Scientist: The target is a metal-binding protein from Endozoicomonas montiporae: MQDSIHGHNVLNLIREHNQPVNIDELLTAISQHFGTESRFHTCSAEGLSADQLVELFLAKGKLVLENEQIHFVGCRCKH

The starting nanobody, numbered sequentially rather than by an antibody scheme, is: DVQLQASGGGSVQAGGSLRLSCVASQNVLEKFSMGWYRQVPGSQRERVALIHRENTLYAGSVEGRFTISRDNAKNSIYLQMNNLKPEDSAVYYCRATNDKFYWGQGTQVTVSS

Computed backbone of the complex, before any changes:
Amino acid sequence: MQDSIHGHNVLNLIREHNQPVNIDELLTAISQHFGTESRFHTCSAEGLSADQLVELFLAKGKLVLENEQIHFVGCRCKH
Amino acid sequence: DVQLQASGGGSVQAGGSLRLSCVASQNVLEKFSMGWYRQVPGSQRERVALIHRENTLYAGSVEGRFTISRDNAKNSIYLQMNNLKPEDSAVYYCRATNDKFYWGQGTQVTVSS
Repeated sequence: MQDSIHGHNVLNLIREHNQPVNIDELLTAISQHFGTESRFHTCSAEGLSADQLVELFLAKGKLVLENEQIHFVGCRCKH
Repeated sequence: DVQLQASGGGSVQAGGSLRLSCVASQNVLEKFSMGWYRQVPGSQRERVALIHRENTLYAGSVEGRFTISRDNAKNSIYLQMNNLKPEDSAVYYCRATNDKFYWGQGTQVTVSS
């Protein structure tokens, strides 16, 4: 039974690249970093594939999709 | 909970067109990420198209040929599939996502040479 990888690790990976990527490039990077058979979890969901994790992050607003590219939504201080 | 009903599949010759529909049981299109996925037996489901807020995303293999759209008044999304190829043959599923994943039943698309 493989251990599940917490989704914050994927967010950290995206943040470290500091550039928007398309979804295919992102999924490839996740697969290369964590392994093609890895499963992911968040506080609200378990047993996620990388594709499901990314879509969940889009739905929750952790990632933003613009012009077919995915951006990390970092914490920004309200001014 | 959300229920999704996909329809519009069928058999068509290569080069033909089909339009898939997915009707949601609730008004979900403004709150959810919606998409179309497909699955060939023995493979995992793959994303074909996604619509989230004002943005769309397509798999590279279908870009320029498929168009996802929505009609909020009918709680529906659509997939217009043009210039169909035999490799597009699959069971197509719609999915709605917020903090959970909701799947429709599949609709079969078969493209013959």

Colleague: All structures and outcomes here are computed rather than measured, so real binding may differ.

Scientist: What does Asn55→Tyr/Phe101→Thr do to the nanobody?

Colleague: It is expected to reduce affinity, so the starting design remains our reference. Asn55 in CDR2 hydrogen-bonds to the backbone of target Leu65, while Phe101 in CDR3 rests against target Leu48, Gln52 and Leu56. The mutant cannot be placed reliably, leaving its contacts unknown.

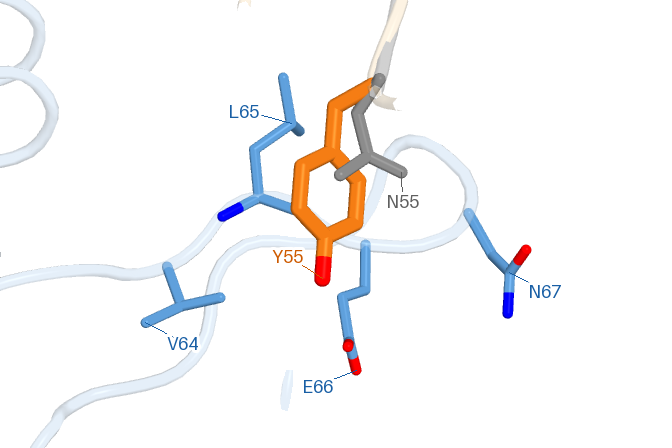
Asn55→Tyr overlaid on the reference pose near target Leu65 and Glu66, with the old side chain gray, the new orange and target residues blue. Dashes in these pictures mark polar contacts in a single prediction; the text goes by what most predictions agree on, which may be fewer bonds.

Scientist: And Ser33→Val/Thr97→Val, in CDR1 and CDR3?

Colleague: The modelled interface improves, and this becomes the reference. Both hydroxyls give up hydrogen bonds to target Glu55. Instead, Val33 meets target Leu58 and Ala59, and Val97 meets Leu56 and Ala59. Valines probably suit this nonpolar helical patch, while Glu55 finds another partner in the binder's framework Arg47.

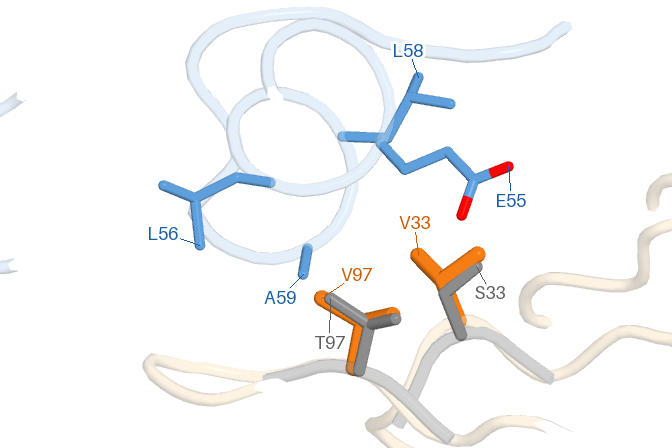
Ser33→Val/Thr97→Val beside target Glu55, Leu56, Leu58 and Ala59.

Scientist: How does Leu50→Arg/Phe101→Tyr fare?

Colleague: By the model, it is far less likely to bind. In the reference, Leu50 of CDR2 lies against target Glu55. Arginine might seem a natural partner for that acid, but no reliable arrangement emerges, and either substitution could be responsible.

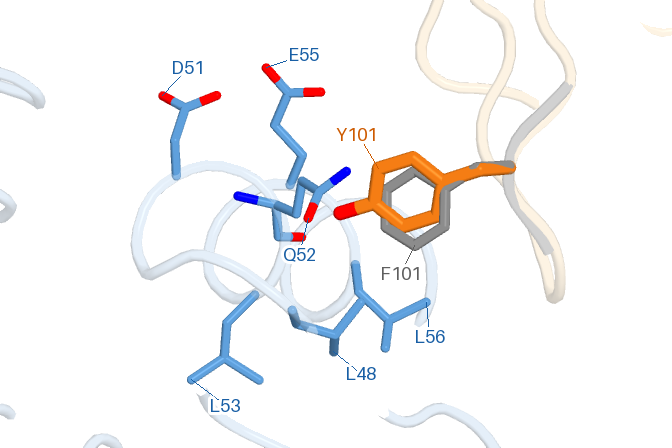
Phe101→Tyr overlaid on the reference pose near target Leu48, Gln52 and Leu56.

Scientist: What about Thr56→Ile/Leu57→His in CDR2?

Colleague: Predicted affinity is essentially unchanged, and the reference stays. Either residue at binder position 56 only grazes the target. Leu57 touches target Ile23, Leu65 and Glu68; histidine keeps Ile23, loses Leu65 and hydrogen-bonds to Glu68, apparently an even trade alongside a few contacts gained elsewhere.

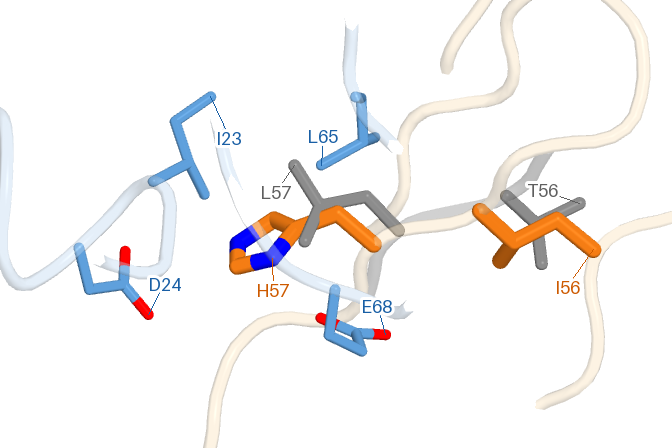
Thr56→Ile/Leu57→His with target Ile23, Leu65 and Glu68.

Scientist: And Leu57→Phe/Arg95→Ser?

Colleague: The modelled interface deteriorates. Of leucine's target partners, Phe57 retains only Ile23. In CDR3, Arg95's salt bridge to target Glu55 gives way to a glancing contact, perhaps because serine is too short to fill the space.

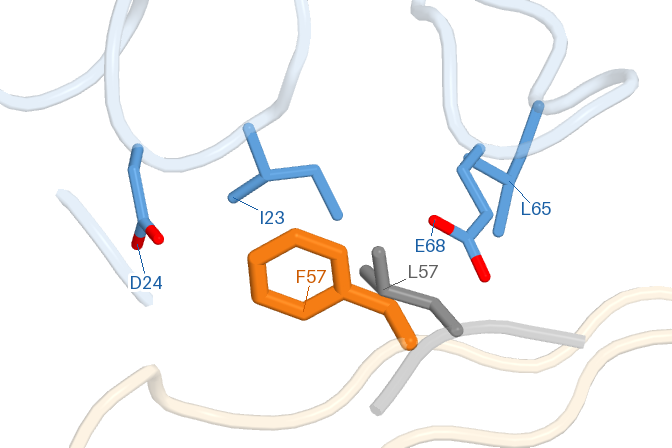
Leu57→Phe with target Ile23, Leu65 and Glu68.

Scientist: What happens with Tyr58→Trp/Arg95→Phe?

Colleague: This pair is expected to enhance affinity and becomes the reference. Phe95 replaces the salt bridge with packing against target Glu55, joined by binder Tyr37 and Val97. The backbone of binder Asp99 also gains a hydrogen bond to target Ser44. In CDR2, Tyr58 only brushes target Glu68 and Trp58 has no lasting contact, so packing around glutamate's methylene groups is a plausible explanation, though the substitutions are not separated.

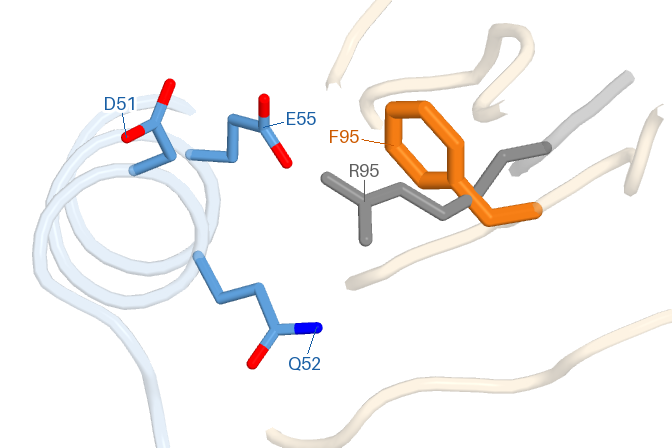
Arg95→Phe with target Asp51, Gln52 and Glu55.

Scientist: Suppose we take Arg53→Lys/Phe95→Arg?

Colleague: Binding becomes less likely, by the model. Neither residue at CDR2 position 53 steadily touches the target. Arg95 regains its salt bridge to target Glu55, but binder Tyr37 stops packing there, and Asp99 trades target Ser44 for a salt bridge with Lys60. This suggests that a ring serves position 95 better than a complementary charge.

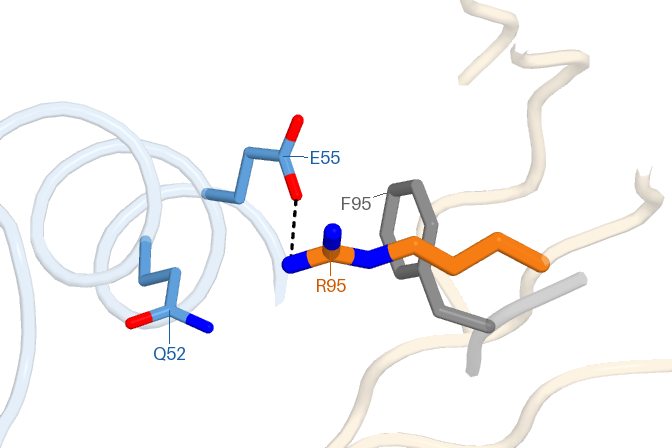
Phe95→Arg beside target Gln52 and Glu55.

Scientist: What of Val97→Thr/Asn98→Tyr in CDR3?

Colleague: Expected affinity holds about level, so the reference stands. Thr97 keeps target Glu55 but loses Leu56, while Tyr98 settles against target Ala59 and Lys60, which asparagine only skims. The loss and gain may cancel.

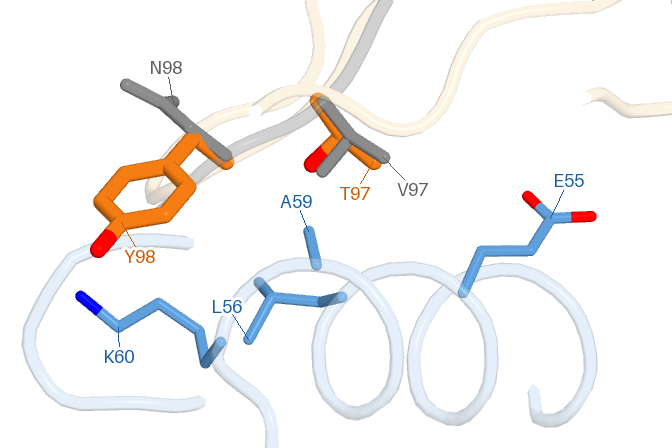
Val97→Thr/Asn98→Tyr with target Glu55, Leu56, Ala59 and Lys60.

Scientist: And Asn55→Trp/Phe101→Arg?

Colleague: The model makes this mutant much less likely to bind and cannot settle on its placement. Tryptophan may be too bulky where asparagine meets the target's Leu65 backbone, or arginine may poorly replace the ring against target Leu48 and Gln52.

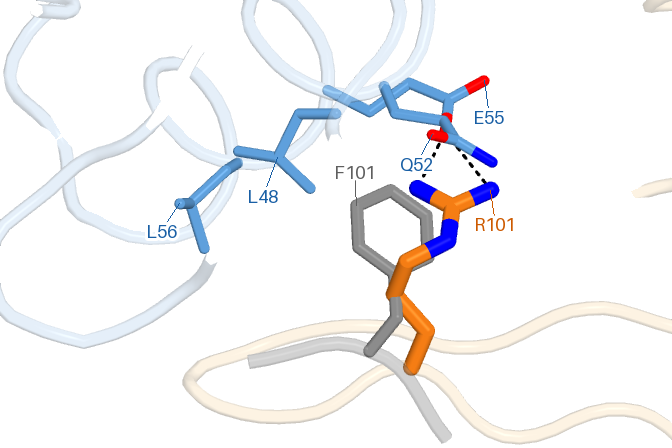
Phe101→Arg with target Leu48, Gln52 and Leu56.

Scientist: How about Asn55→Arg/Leu57→Arg?

Colleague: That is expected to reduce affinity sharply. The reference uses these residues to hold target Leu65, Ile23 and Glu68. Despite the target's nearby acids, the arginines yield no dependable pose, so opposite charge alone seems insufficient.

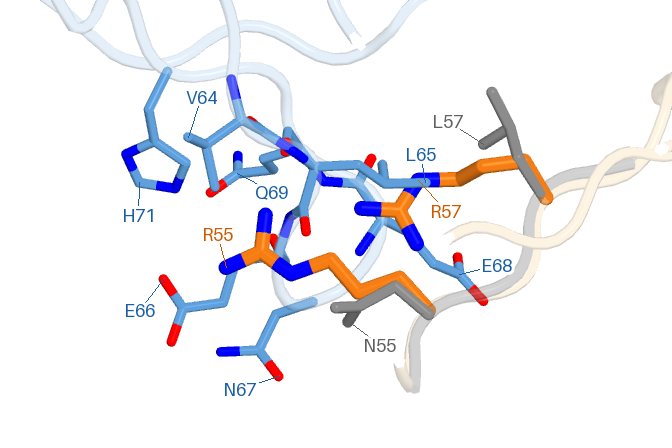
Asn55→Arg/Leu57→Arg overlaid on the reference pose near target Leu65, Glu66 and Glu68.

Scientist: What does Phe95→Arg/Phe101→Val give?

Colleague: The modelled interface deteriorates greatly. Arg95 forms salt bridges with target Asp51 and Glu55, but Val101 reaches only Gln52, losing Leu48. Binder Tyr37's packing on Glu55 and Asp99's bond to Ser44 also disappear. The new charge pairs apparently cannot replace the two rings.

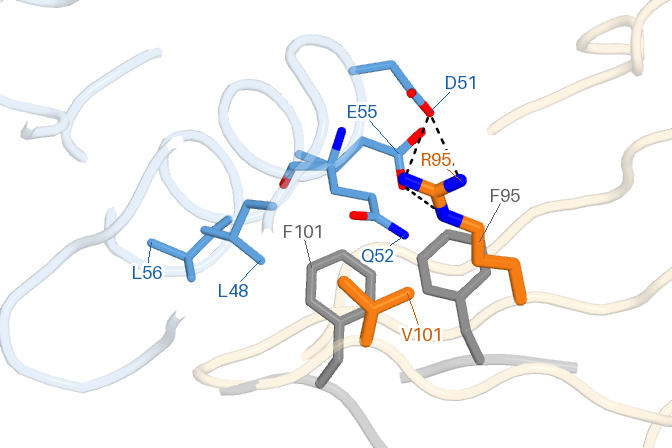
Phe95→Arg/Phe101→Val with target Leu48, Asp51, Gln52 and Glu55.

Scientist: And Leu50→Ile/Trp58→Tyr?

Colleague: By the model, this mutant is more likely to bind, and it becomes the reference. Ile50 lies against target Glu55 as leucine does, position 58 still lacks a steady contact, and binder Arg47 loses its salt bridge to Glu55. These contacts do not explain the gain.

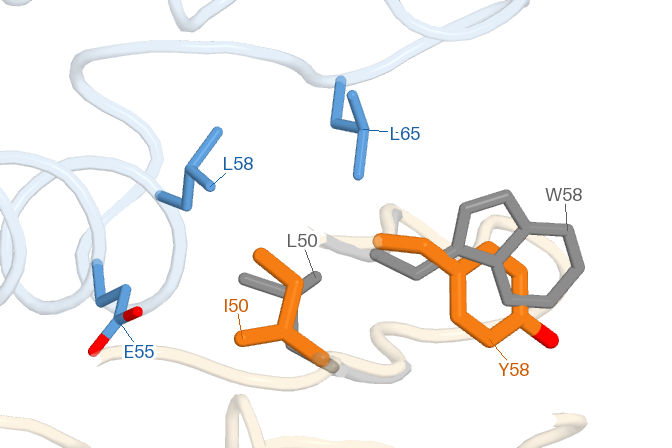
Leu50→Ile/Trp58→Tyr with target Glu55, Leu58 and Leu65.

Scientist: Where does Val97→Gln/Asn98→Arg lead?

Colleague: To a large expected reduction in affinity. Val97 sits against target Glu55 and Leu56, with Asn98 near Lys60. Longer polar side chains might crowd that helix, and arginine might repel the lysine, but there is no trustworthy pose to confirm either idea.

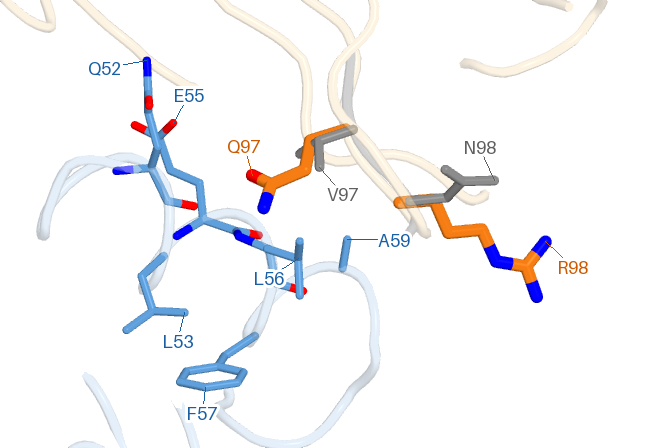
Val97→Gln/Asn98→Arg overlaid on the reference pose near target Glu55, Leu56 and Ala59.

Scientist: What about Ile50→Thr/Asn55→Ile?

Colleague: The modelled interface deteriorates severely. Thr50 adds a hydrogen bond to target Glu55, but binder Tyr37 loses its hold there. Ile55 still touches target Leu65, yet its side chain cannot hydrogen-bond to the backbone. Either loss could matter.

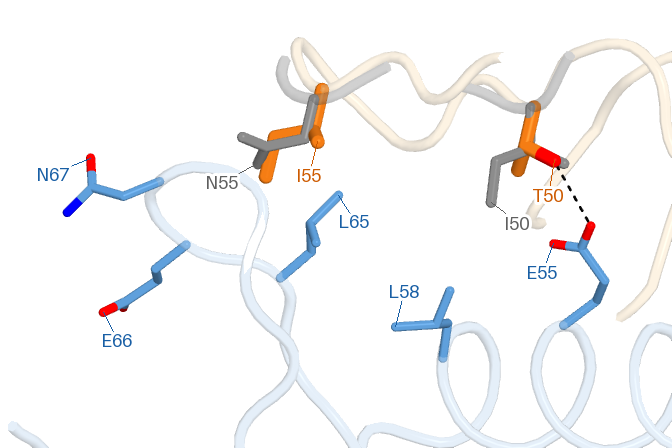
Ile50→Thr/Asn55→Ile with target Glu55, Leu58 and Leu65.

Scientist: And Asn55→Arg/Phe101→Leu?

Colleague: The pair is expected to reduce affinity. Arg55 preserves the backbone bond to target Leu65 and adds a salt bridge to Glu66. Leu101 keeps target Gln52 but misses Leu48, a loss that may outweigh the added bridge.

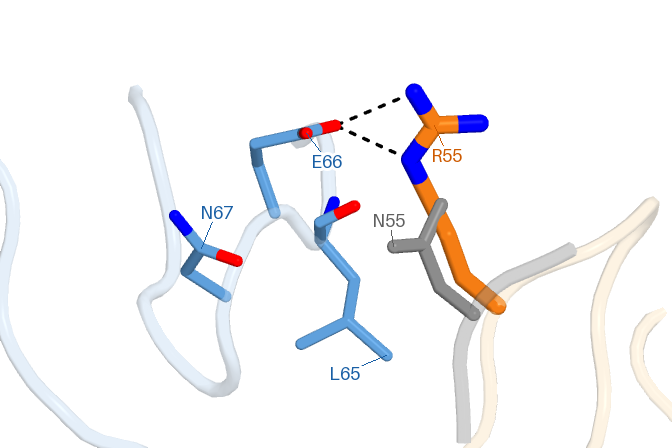
Asn55→Arg beside target Leu65, Glu66 and Asn67.

Scientist: How does Asp99→Leu/Phe101→Tyr compare?

Colleague: Binding is far less likely, by the model. In CDR3, Leu99 keeps the backbone bond to target Ser44 but no longer packs there. Tyr101 retains phenylalanine's contacts and adds hydrogen bonds to target Glu55 and the Gln52 backbone. Burying a hydroxyl can be costly, but the contacts do not explain so large a drop.

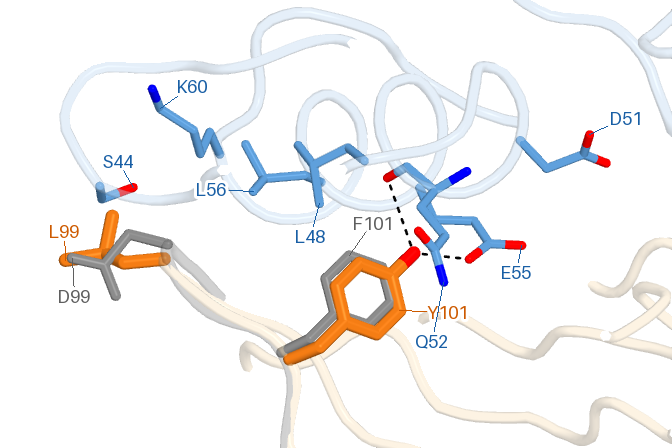
Asp99→Leu/Phe101→Tyr with target Ser44, Leu48, Gln52 and Glu55.

Scientist: What comes of Ile50→Val/Asp99→Tyr?

Colleague: The modelled interface deteriorates, although Val50 still meets target Glu55 and Tyr99 keeps aspartate's contacts with Ser44. Valine's smaller volume or the loss of negative charge near target Lys60 might contribute; the contacts themselves give no answer.

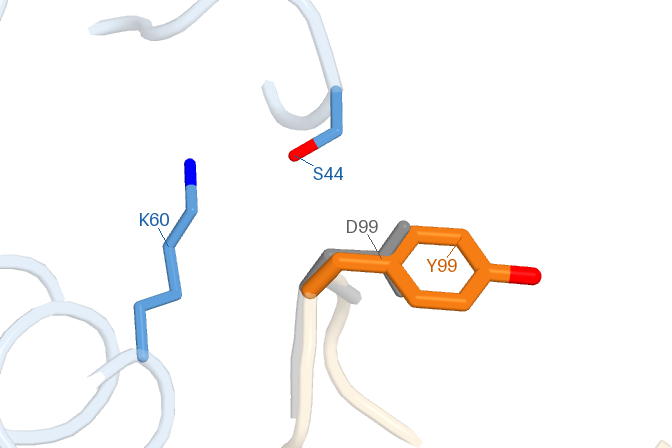
Asp99→Tyr with target Ser44 and Lys60.

Scientist: And Ile50→His/Lys100→Gln?

Colleague: Affinity is expected to fall. His50 adds a hydrogen bond to target Glu55, while binder Tyr37 shifts from Glu55 to Asp51 and binder Arg47 loses its salt bridge to Asp51. CDR3 position 100 makes only faint contact either way, so the rearrangement around the acids seems the likelier cause.

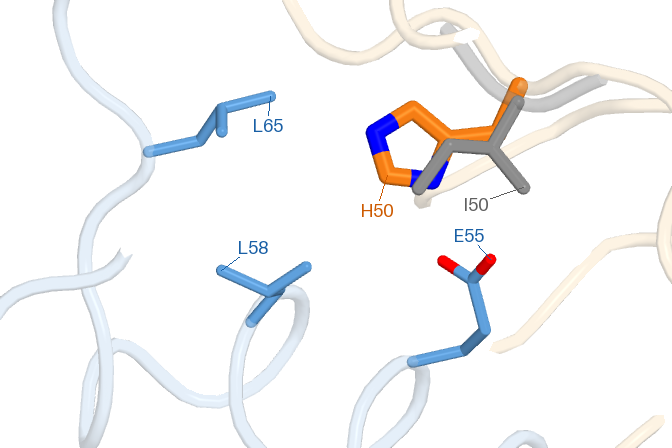
Ile50→His with target Glu55, Leu58 and Leu65.

Scientist: Which design comes out best overall?

Colleague: The one carrying Ser33→Val/Leu50→Ile/Arg95→Phe/Thr97→Val. By the model, it is far more likely to bind than the starting nanobody, although confidence in its interface is moderate. Its sequence is: DVQLQASGGGSVQAGGSLRLSCVASQNVLEKFVMGWYRQVPGSQRERVAIIHRENTLYAGSVEGRFTISRDNAKNSIYLQMNNLKPEDSAVYYCFAVNDKFYWGQGTQVTVSS

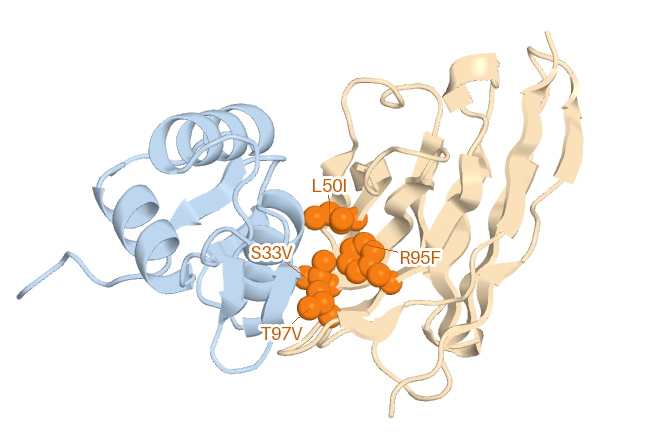
The final complex, with the target pale blue, the binder pale orange and side chains that differ from the start as orange spheres.

Scientist: So what does this target want from a binder?

Colleague: The predictions favor nonpolar packing along the target helix bearing Glu55: compact valines at binder positions 33 and 97, isoleucine at 50 and phenylalanine at 95. The framework supplies polar partners, with Tyr37 hydrogen-bonding to target Glu55 and Arg47 pairing with Asp24 and Asp51.

Around that core, they favor binder Phe101 against target Leu48 and Gln52, a hydrogen-bonding Asn55 at the Leu65 backbone, Leu57 against Ile23, and Asp99 at Ser44. Every mutant replacing Asn55 or Phe101 has lower predicted affinity, though each carries a second substitution. The predictions discourage trading nonpolar packing for extra salt bridges or hydrogen bonds, especially at binder positions 50, 95 and 101, however inviting the target's acids look.